How do you get a grip on a surface that is mostly β-strand, where exposed aromatic rings sit among charged side chains of both signs? Greasy contact alone leaves the charges unanswered, and charge alone wastes the rings. That is the problem this site on single-stranded DNA-binding protein, which coats and protects single-stranded DNA in cells, poses for a nanobody. The structures here are models, and every verdict on binding is a computed score of those modelled interfaces, not a measurement.

Target, single-stranded DNA-binding protein: MAKGFSQAVVMGNLVRDPETKQTNSGHSVTGFTLAVNGRNDDVAYIDCTAWNKGGETIAQYLHKGDPLLVSGRLNQSRWQDKDGNNRSRIDVVVDEFAFIGGKNNSDGSSTQTAPQANYDEPAPVSSINIADIPF

Starting nanobody: QVQLQESGGGLVEAGGSLRLSCLGSGLTSSIQVNGWFRQAPGKEREFVASIFRRDGSTNYADSVKGRFTISRDNAKNTVYLQMSSLKPEDTAVYYCAGQANIDLVVWGQGTQVTVSS

This is the structural model for those sequences.
């Protein structure tokens, strides 16, 4: 039968500094959370996971409060906490990202085509298959 | 919850071959990196091999390069470690592992591999 499909595009501000762990398997993993303001003072907190160089770049250049646009797939994980309760989490596994804000051109967006930070320049296409839609 | 179960361990003569299997159950699609680790008596657990879900890329510890191959069969929810040219130094409990995100790593219970000299 056909495989399911998921895709998310999320733009928001980092709730805290990203965290990167180096694994013994030759991969790195970076975790972060984006706060996405919605209507009526609602805020959605979207957990994100970025693997390898993309995640390292996010953690190197961005800190609590900084804006970020990501696109990727939804992933659900499940575990038991220390009290034995079943827990689950949905996160975005980042495929592509773009820096927002326009001013940090010289910071050298990652080689993954992060946007060039100039006031008048549009964000470069960061290999996102989604049209460059402003929020 | 994702669970991992190893099988295929046993006793083998030096120079021989053995294939380990790591059967996953639960939300195995959540795992982004699968790996094999090993622990010999009195030693720390060490990395052996890994495979990345997105692109199938693999990594190996230097001590096993050219002799071990990690592979993945998504239809069977199984990760394999093909071990060849086995040496007594490869004797250890072999663990499979899966990592879904920065906070979640799942381990199997381990399977013993013994390589006789």

Numbers count straight along each chain as shown. On the target, the site includes Trp51, Trp79 and Phe135, the basic residues Lys21, Arg73, Arg78 and Arg89, and the acidic Glu19 and Asp95. The nanobody met it with all three CDRs plus some framework. Each candidate below was built on the best design so far, which I'll call the baseline.

The first candidate was I102V, in CDR3. Ile102 lay against the target's Glu19, Thr20, Lys21, Val29 and Gly31, and its backbone hydrogen-bonded to Lys21. The candidate was expected to be a weaker binder, so the baseline stayed put. Val102 kept the backbone bond but lost contact with Thr20 and Gly31, probably because the smaller side chain fills less of the space.

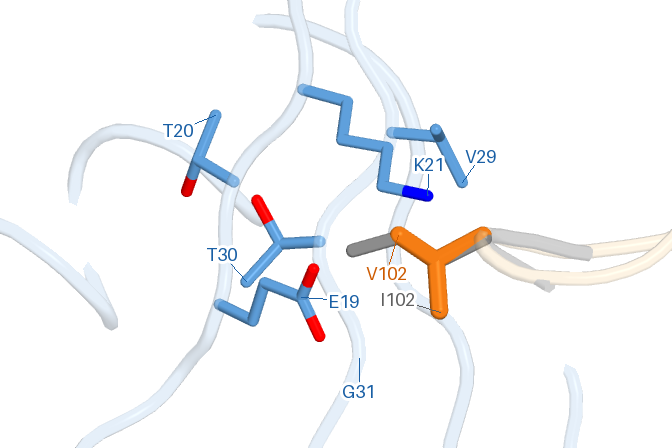
I102V with target residues Glu19, Thr20, Lys21, Val29, Thr30 and Gly31; the old side chain is gray, the new one orange and the target blue. Each close-up shows one of several predicted models, with close polar atoms joined by dashes; only those that persist from model to model count as bonds in the text.

Next came R54V+Q99N. In CDR2, Arg54 formed a salt bridge with the target's Asp95 and bonded to the backbone of Val94, though it also sat near the like-charged Arg73. In CDR3, Gln99 rested on Trp51. The pair was predicted to bind less well and was dropped. Val54 only grazed Arg73, while Asn99 touched Trp51, Pro134 and Phe135. An uncharged Val cannot form the salt bridge, which may have contributed, but the two replacements can't be separated here.

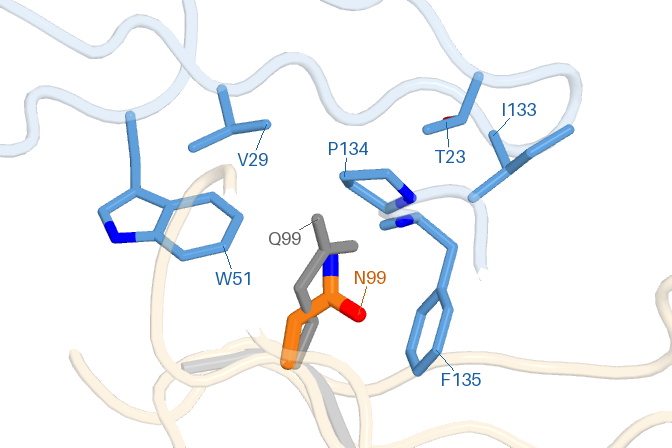
Q99N beside target residues Thr23, Val29, Trp51, Ile133, Pro134 and Phe135.

V33K+A100S followed. Val33, in CDR1, sat against the target's His27 and Trp51; Ala100, in CDR3, made only slight contact with Trp51, Asn75 and Ser77. This candidate was expected to be a far weaker binder, and the baseline was kept. The model could not place the complex reliably, so there are no new contacts to read. A charged Lys in place of a greasy Val beside Trp51 is a plausible culprit, but the pair doesn't prove it.

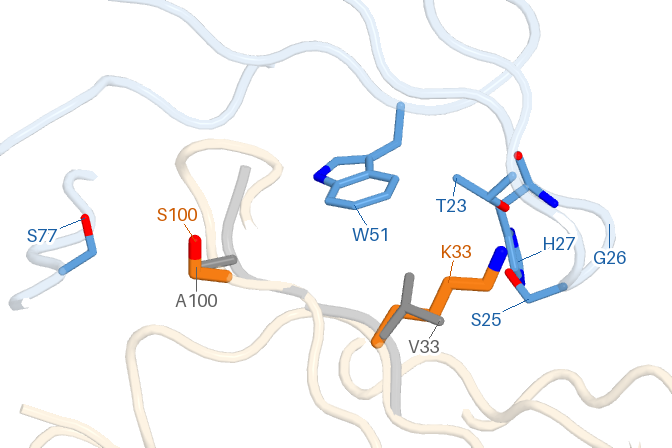
V33K and A100S laid onto the earlier design's pose, near target residues Thr23, Ser25, Gly26, His27, Trp51 and Ser77.

L27H+R54N returned to Arg54, with its salt bridge to Asp95, and added Leu27 of CDR1, which lay on the target's Gln76 and Arg78. Predicted binding was about level with the baseline, which was not replaced. His27 still touched Arg78 and its side chain bonded to the backbone of Gln76, whereas Asn54 merely brushed Arg73. The polar contact gained at 27 may have offset some of what was lost at 54.

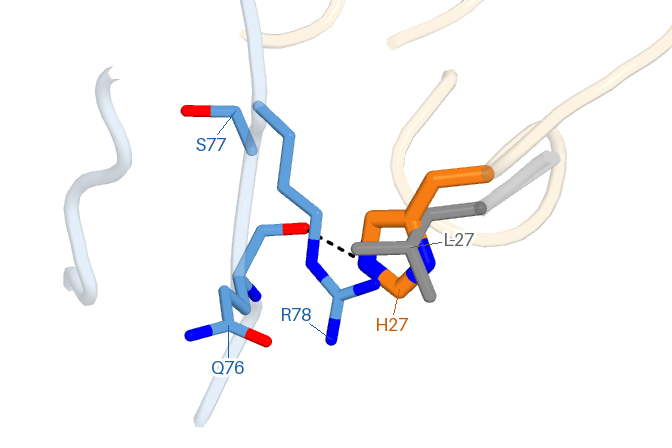
L27H with target residues Gln76, Ser77 and Arg78.

Then A100N+D103N, both in CDR3. Ala100 had its slight contacts with Trp51, Asn75 and Ser77, while Asp103 formed a salt bridge with the target's Arg89. The prediction was a much weaker binder, and neither replacement was carried forward. Again no dependable pose emerged. Asn103 has no negative charge to pair with Arg89, a likely cost, though the bulkier residue at 100 could equally be to blame.

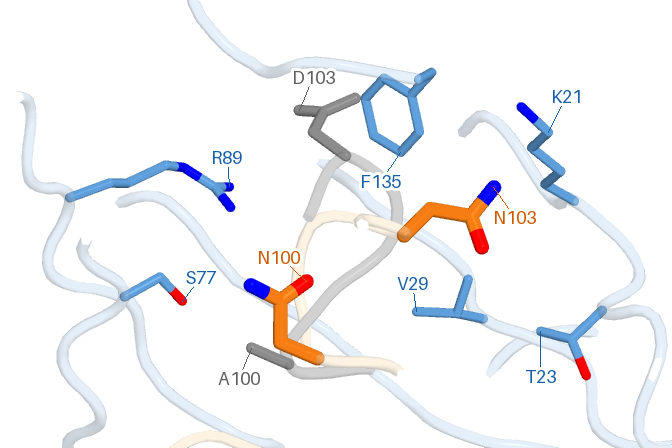
A100N and D103N near target residues Lys21, Thr23, Val29, Ser77, Arg89 and Phe135.

S30Y+A100M paired CDR1 with CDR3. The backbone of Ser30 bonded to the target's Asn75 and its side chain touched Ser77; Ala100 was as before. This candidate, too, was expected to bind far more weakly, leaving the baseline unchanged. With no trustworthy placement, the contacts can't explain why. Both new side chains are much larger than the old ones, so crowding is a reasonable guess.

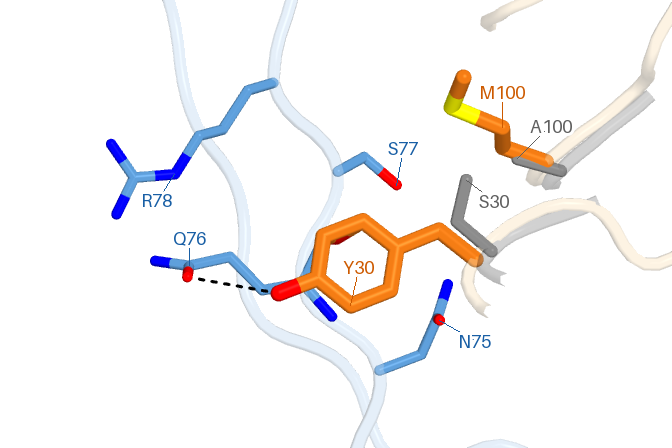
S30Y and A100M with target residues Asn75, Gln76, Ser77 and Arg78.

R54N was then tried alone, giving up Arg54's salt bridge with Asp95 and its bond to the backbone of Val94. It was expected to bind about as well as the baseline, not better, so Arg54 remained. Asn54 made only a light contact with Arg73, but the binder's Gln32 now hydrogen-bonded to Arg73. Losing a salt bridge while also moving a positive charge away from Arg73 may roughly cancel out.

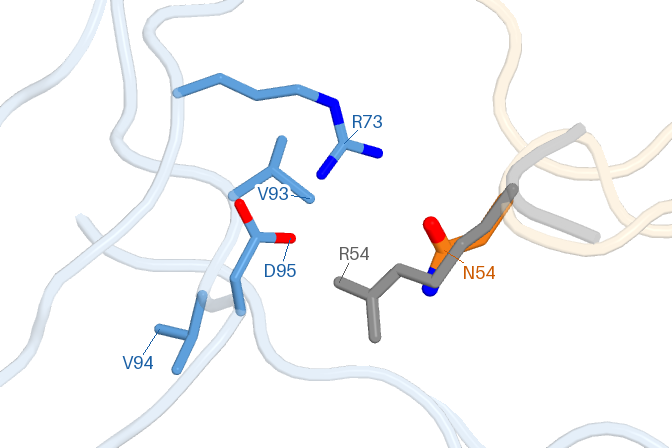
R54N with target residues Arg73, Val93, Val94 and Asp95.

Q99R came next, replacing the Gln that rested on Trp51. It was expected to be a stronger binder than the baseline, and became the new one. Arg99 reached Val29, Trp51 and Phe135, and its side chain bonded to the backbone of Phe135. The binder's Val33 and Phe37 also now touched Phe135. The longer side chain probably helps by combining broad contact with a polar bond, despite lying near the like-charged Lys21.

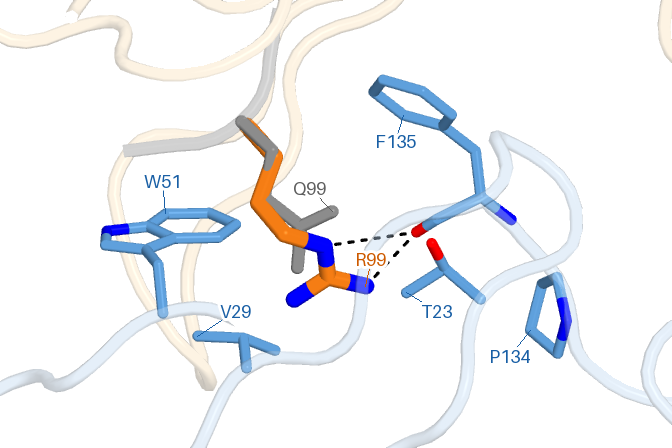
Q99R with target residues Thr23, Val29, Trp51, Pro134 and Phe135.

On that baseline, R99L+L104V changed two CDR3 positions: Arg99, with the contacts just described, and Leu104, which lay against the target's Trp79. Predicted binding fell a long way, and both were discarded. Leu99 still touched Trp51 and Phe135 but lost Val29 and the bond to Phe135's backbone; Val104 stayed on Trp79. The missing polar bond at 99 is the clearer loss, though the pair doesn't isolate it.

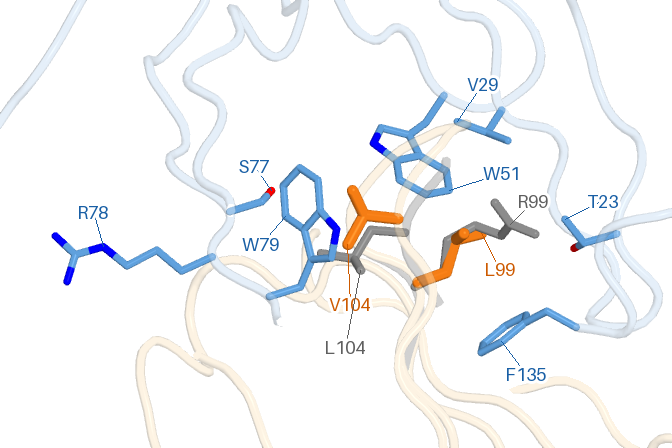
R99L and L104V near target residues Thr23, Val29, Trp51, Ser77, Arg78, Trp79 and Phe135.

I102V was then repeated with Arg99 in place. Ile102 now touched Thr30 as well as Glu19, Thr20, Lys21, Val29 and Gly31. Once more it was expected to be a weaker binder, and Ile102 stayed. Val102 kept its backbone bond to Lys21 but again lost Thr20 and Gly31, which fits the same inference: a smaller side chain covers less.

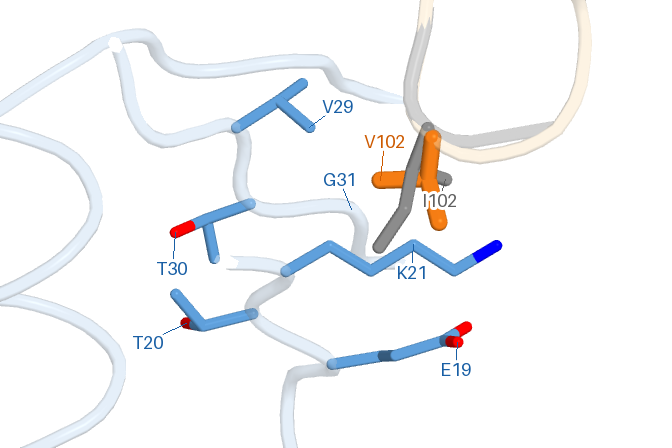
I102V, on the Arg99 design, with target residues Glu19, Thr20, Lys21, Val29, Thr30 and Gly31.

R54Y put an aromatic ring where Arg54 bridged to Asp95 and bonded to the backbone of Val94. The model rated it a weaker binder, and the baseline held. Tyr54 made only faint contact with Arg73 and Asp95. It has no charge to offer Asp95, and its bulk may not suit this spot, where the smaller Asn had been tolerated.

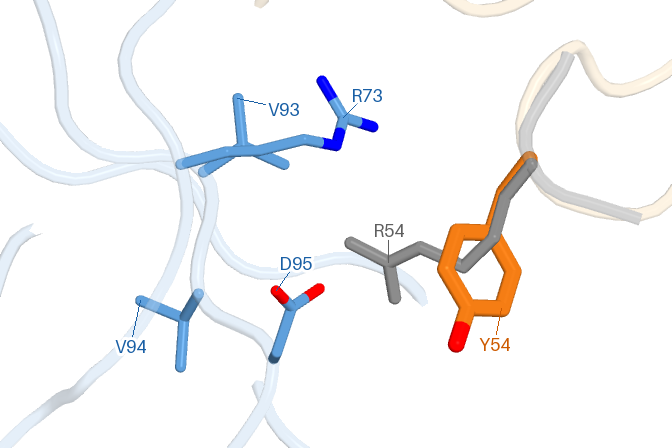
R54Y with target residues Arg73, Val93, Val94 and Asp95.

T28V+S30G altered CDR1. Thr28 had no steady contact with the target, and Ser30 made its backbone bond to Asn75 and touched Ser77. The pair was expected to be a stronger binder, so both replacements were carried forward. Val28 lightly met Arg78, and Gly30 kept the backbone bond. Nearby, the backbone of Gly26 bonded to Arg78 and that of Leu27 to the backbone of Trp79. Removing the side chain at 30 may have let the loop settle closer, but the credit belongs to the pair.

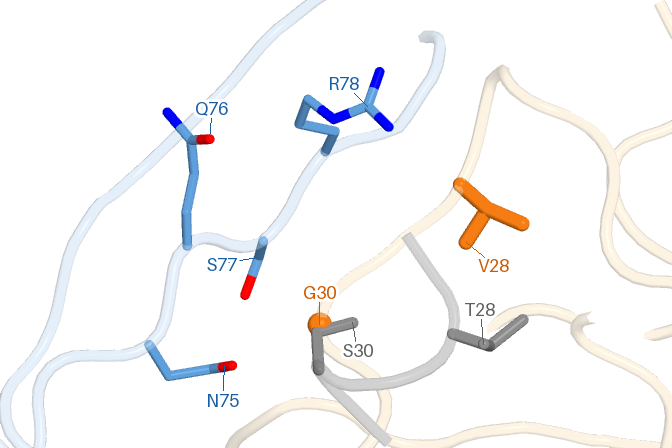
T28V and S30G with target residues Asn75, Gln76, Ser77 and Arg78.

R53S+L104V joined CDR2 to CDR3. Arg53 came only slightly near the target's Asn75, and Leu104 lay on Trp79. This candidate was again predicted to bind more strongly than the baseline, and took its place. Ser53 had no steady contact, and Val104 still lay on Trp79. The contacts hardly changed, so they don't explain the gain or say which replacement earned it.

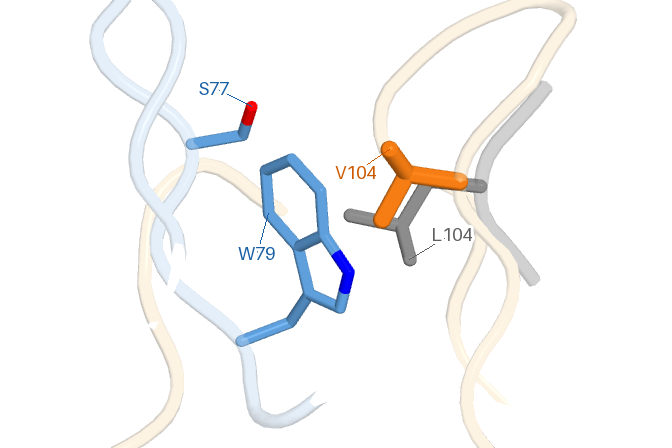
L104V with target residues Ser77 and Trp79.

F52Y+R99S followed. Phe52, in CDR2, sat against His27 and Trp51; Arg99 held Val29, Trp51 and Phe135. The outcome was a far weaker predicted binder, and the baseline was kept. Tyr52 retained both its contacts, while Ser99 just grazed Trp51, and the binder's Phe37 and Ala97 lost Phe135. Ser is probably too short to replace Arg99's reach, although F52Y was not tested separately.

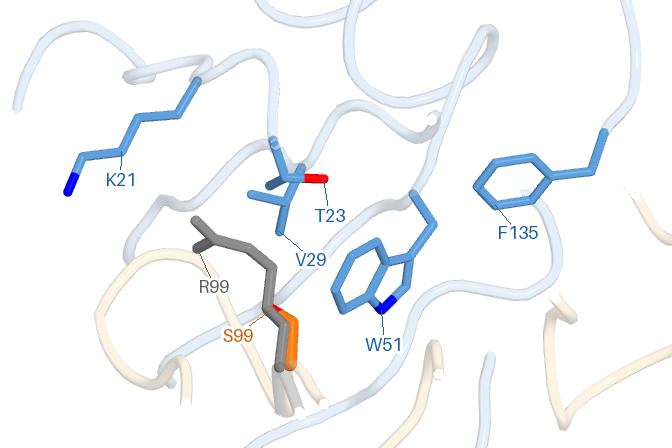
R99S with target residues Lys21, Thr23, Val29, Trp51 and Phe135.

I102Y tried a large aromatic at the position where Ile102 covered Glu19, Thr20, Lys21, Val29, Thr30 and Gly31. It was expected to match the baseline, with no clear gain, so Ile102 remained. Tyr102 kept every one of those contacts and the backbone bond to Lys21, and added a hydrogen bond to Glu19. Preserved coverage probably explains why nothing was lost; why the extra bond brought no benefit isn't clear.

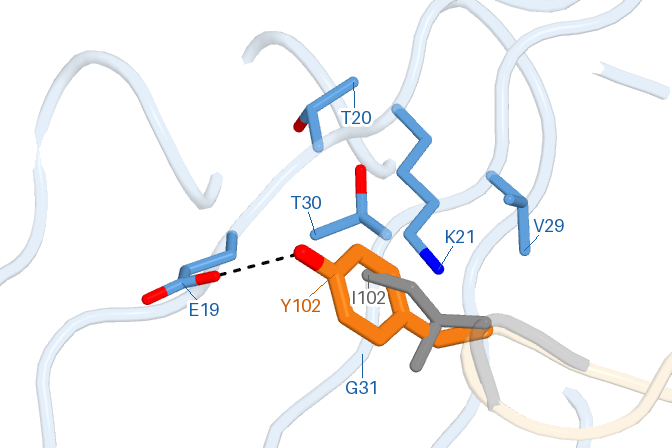
I102Y with target residues Glu19, Thr20, Lys21, Val29, Thr30 and Gly31.

V28I+S29N went back to CDR1. Val28 lightly touched Arg78, while Ser29 bonded to Arg78 through both backbone and side chain. The pair was expected to be a weaker binder and was set aside. Ile28 behaved like Val28, but Asn29 kept only the backbone bond, with its side chain now lying against Arg78. The neighbouring backbone bonds from Gly26 and Leu27 disappeared too. Slightly larger side chains may have disturbed this close-fitting loop.

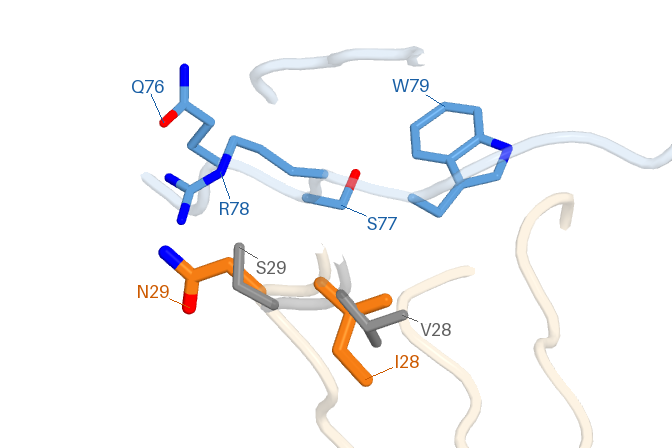
V28I and S29N with target residues Gln76, Ser77, Arg78 and Trp79.

G98S+R99K tested neighbouring CDR3 positions. Gly98 only skimmed Phe135, while Arg99 spanned Val29, Trp51 and Phe135. Predicted binding was much weaker, and the baseline stood. Ser98 had no steady contact, and Lys99 touched only Phe135, without the bond to its backbone. Lys keeps the positive charge, so charge alone does not seem to be what makes Arg99 useful, with the caveat that position 98 changed as well.

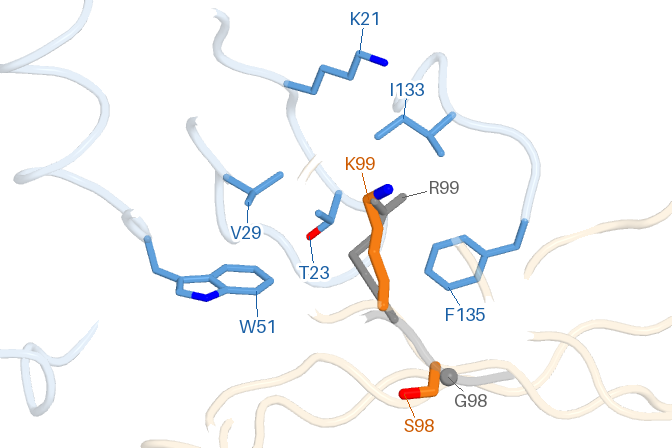
G98S and R99K with target residues Lys21, Thr23, Val29, Trp51, Ile133 and Phe135.

G98Y changed Gly98 by itself, at its light contact with Phe135. It was expected to be a weaker binder, and Gly98 was retained. Tyr98 made only faint contact with Arg78 and Phe135, and Gly26's backbone bond to Arg78 was lost. A large ring that gains so little contact probably costs more in crowding than it returns.

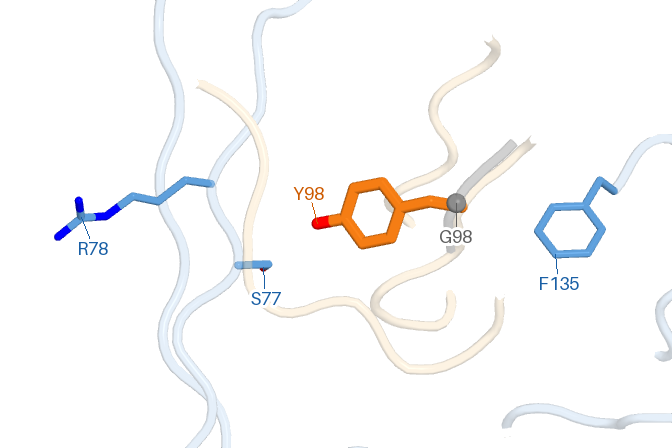
G98Y with target residues Ser77, Arg78 and Phe135.

The best design overall was therefore the one carrying Q99R, T28V+S30G and R53S+L104V, expected to be a much stronger binder than the starting nanobody.

Final nanobody: QVQLQESGGGLVEAGGSLRLSCLGSGLVSGIQVNGWFRQAPGKEREFVASIFSRDGSTNYADSVKGRFTISRDNAKNTVYLQMSSLKPEDTAVYYCAGRANIDVVVWGQGTQVTVSS

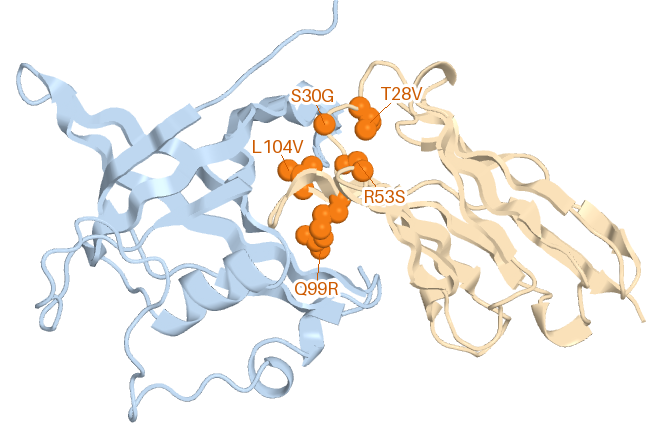
The whole final complex, with the target in pale blue, the binder in pale orange and the side chains that differ from the start as orange spheres.

What the predictions favor is a binder that covers the aromatic patch and answers the charges around it. Position 99 mattered most clearly: Arg beat Gln on its own, by reaching Val29, Trp51 and Phe135 and bonding to Phe135's backbone. Leu, Ser and Lys there all came with large predicted losses, though each had a companion replacement. Position 102 wants a side chain big enough to cover the Glu19 to Gly31 strands: Ile and Tyr were equivalent, and Val fell short twice.

In CDR1, small residues at 29 and 30 went with backbone bonds to Asn75, Arg78 and Trp79, although those replacements were only tested in pairs. Keep 98 small, since Tyr was worse. Be wary of enlarging Ala100 or putting Lys at 33: the candidates that did so were far weaker, but none isolates the cause. Asp103 is worth keeping for its salt bridge with Arg89, with the same doubt. Arg54 looks less critical than its salt bridge suggests, since Asn matched it, but Tyr did not. At 104, Val can serve against Trp79, at least alongside R53S.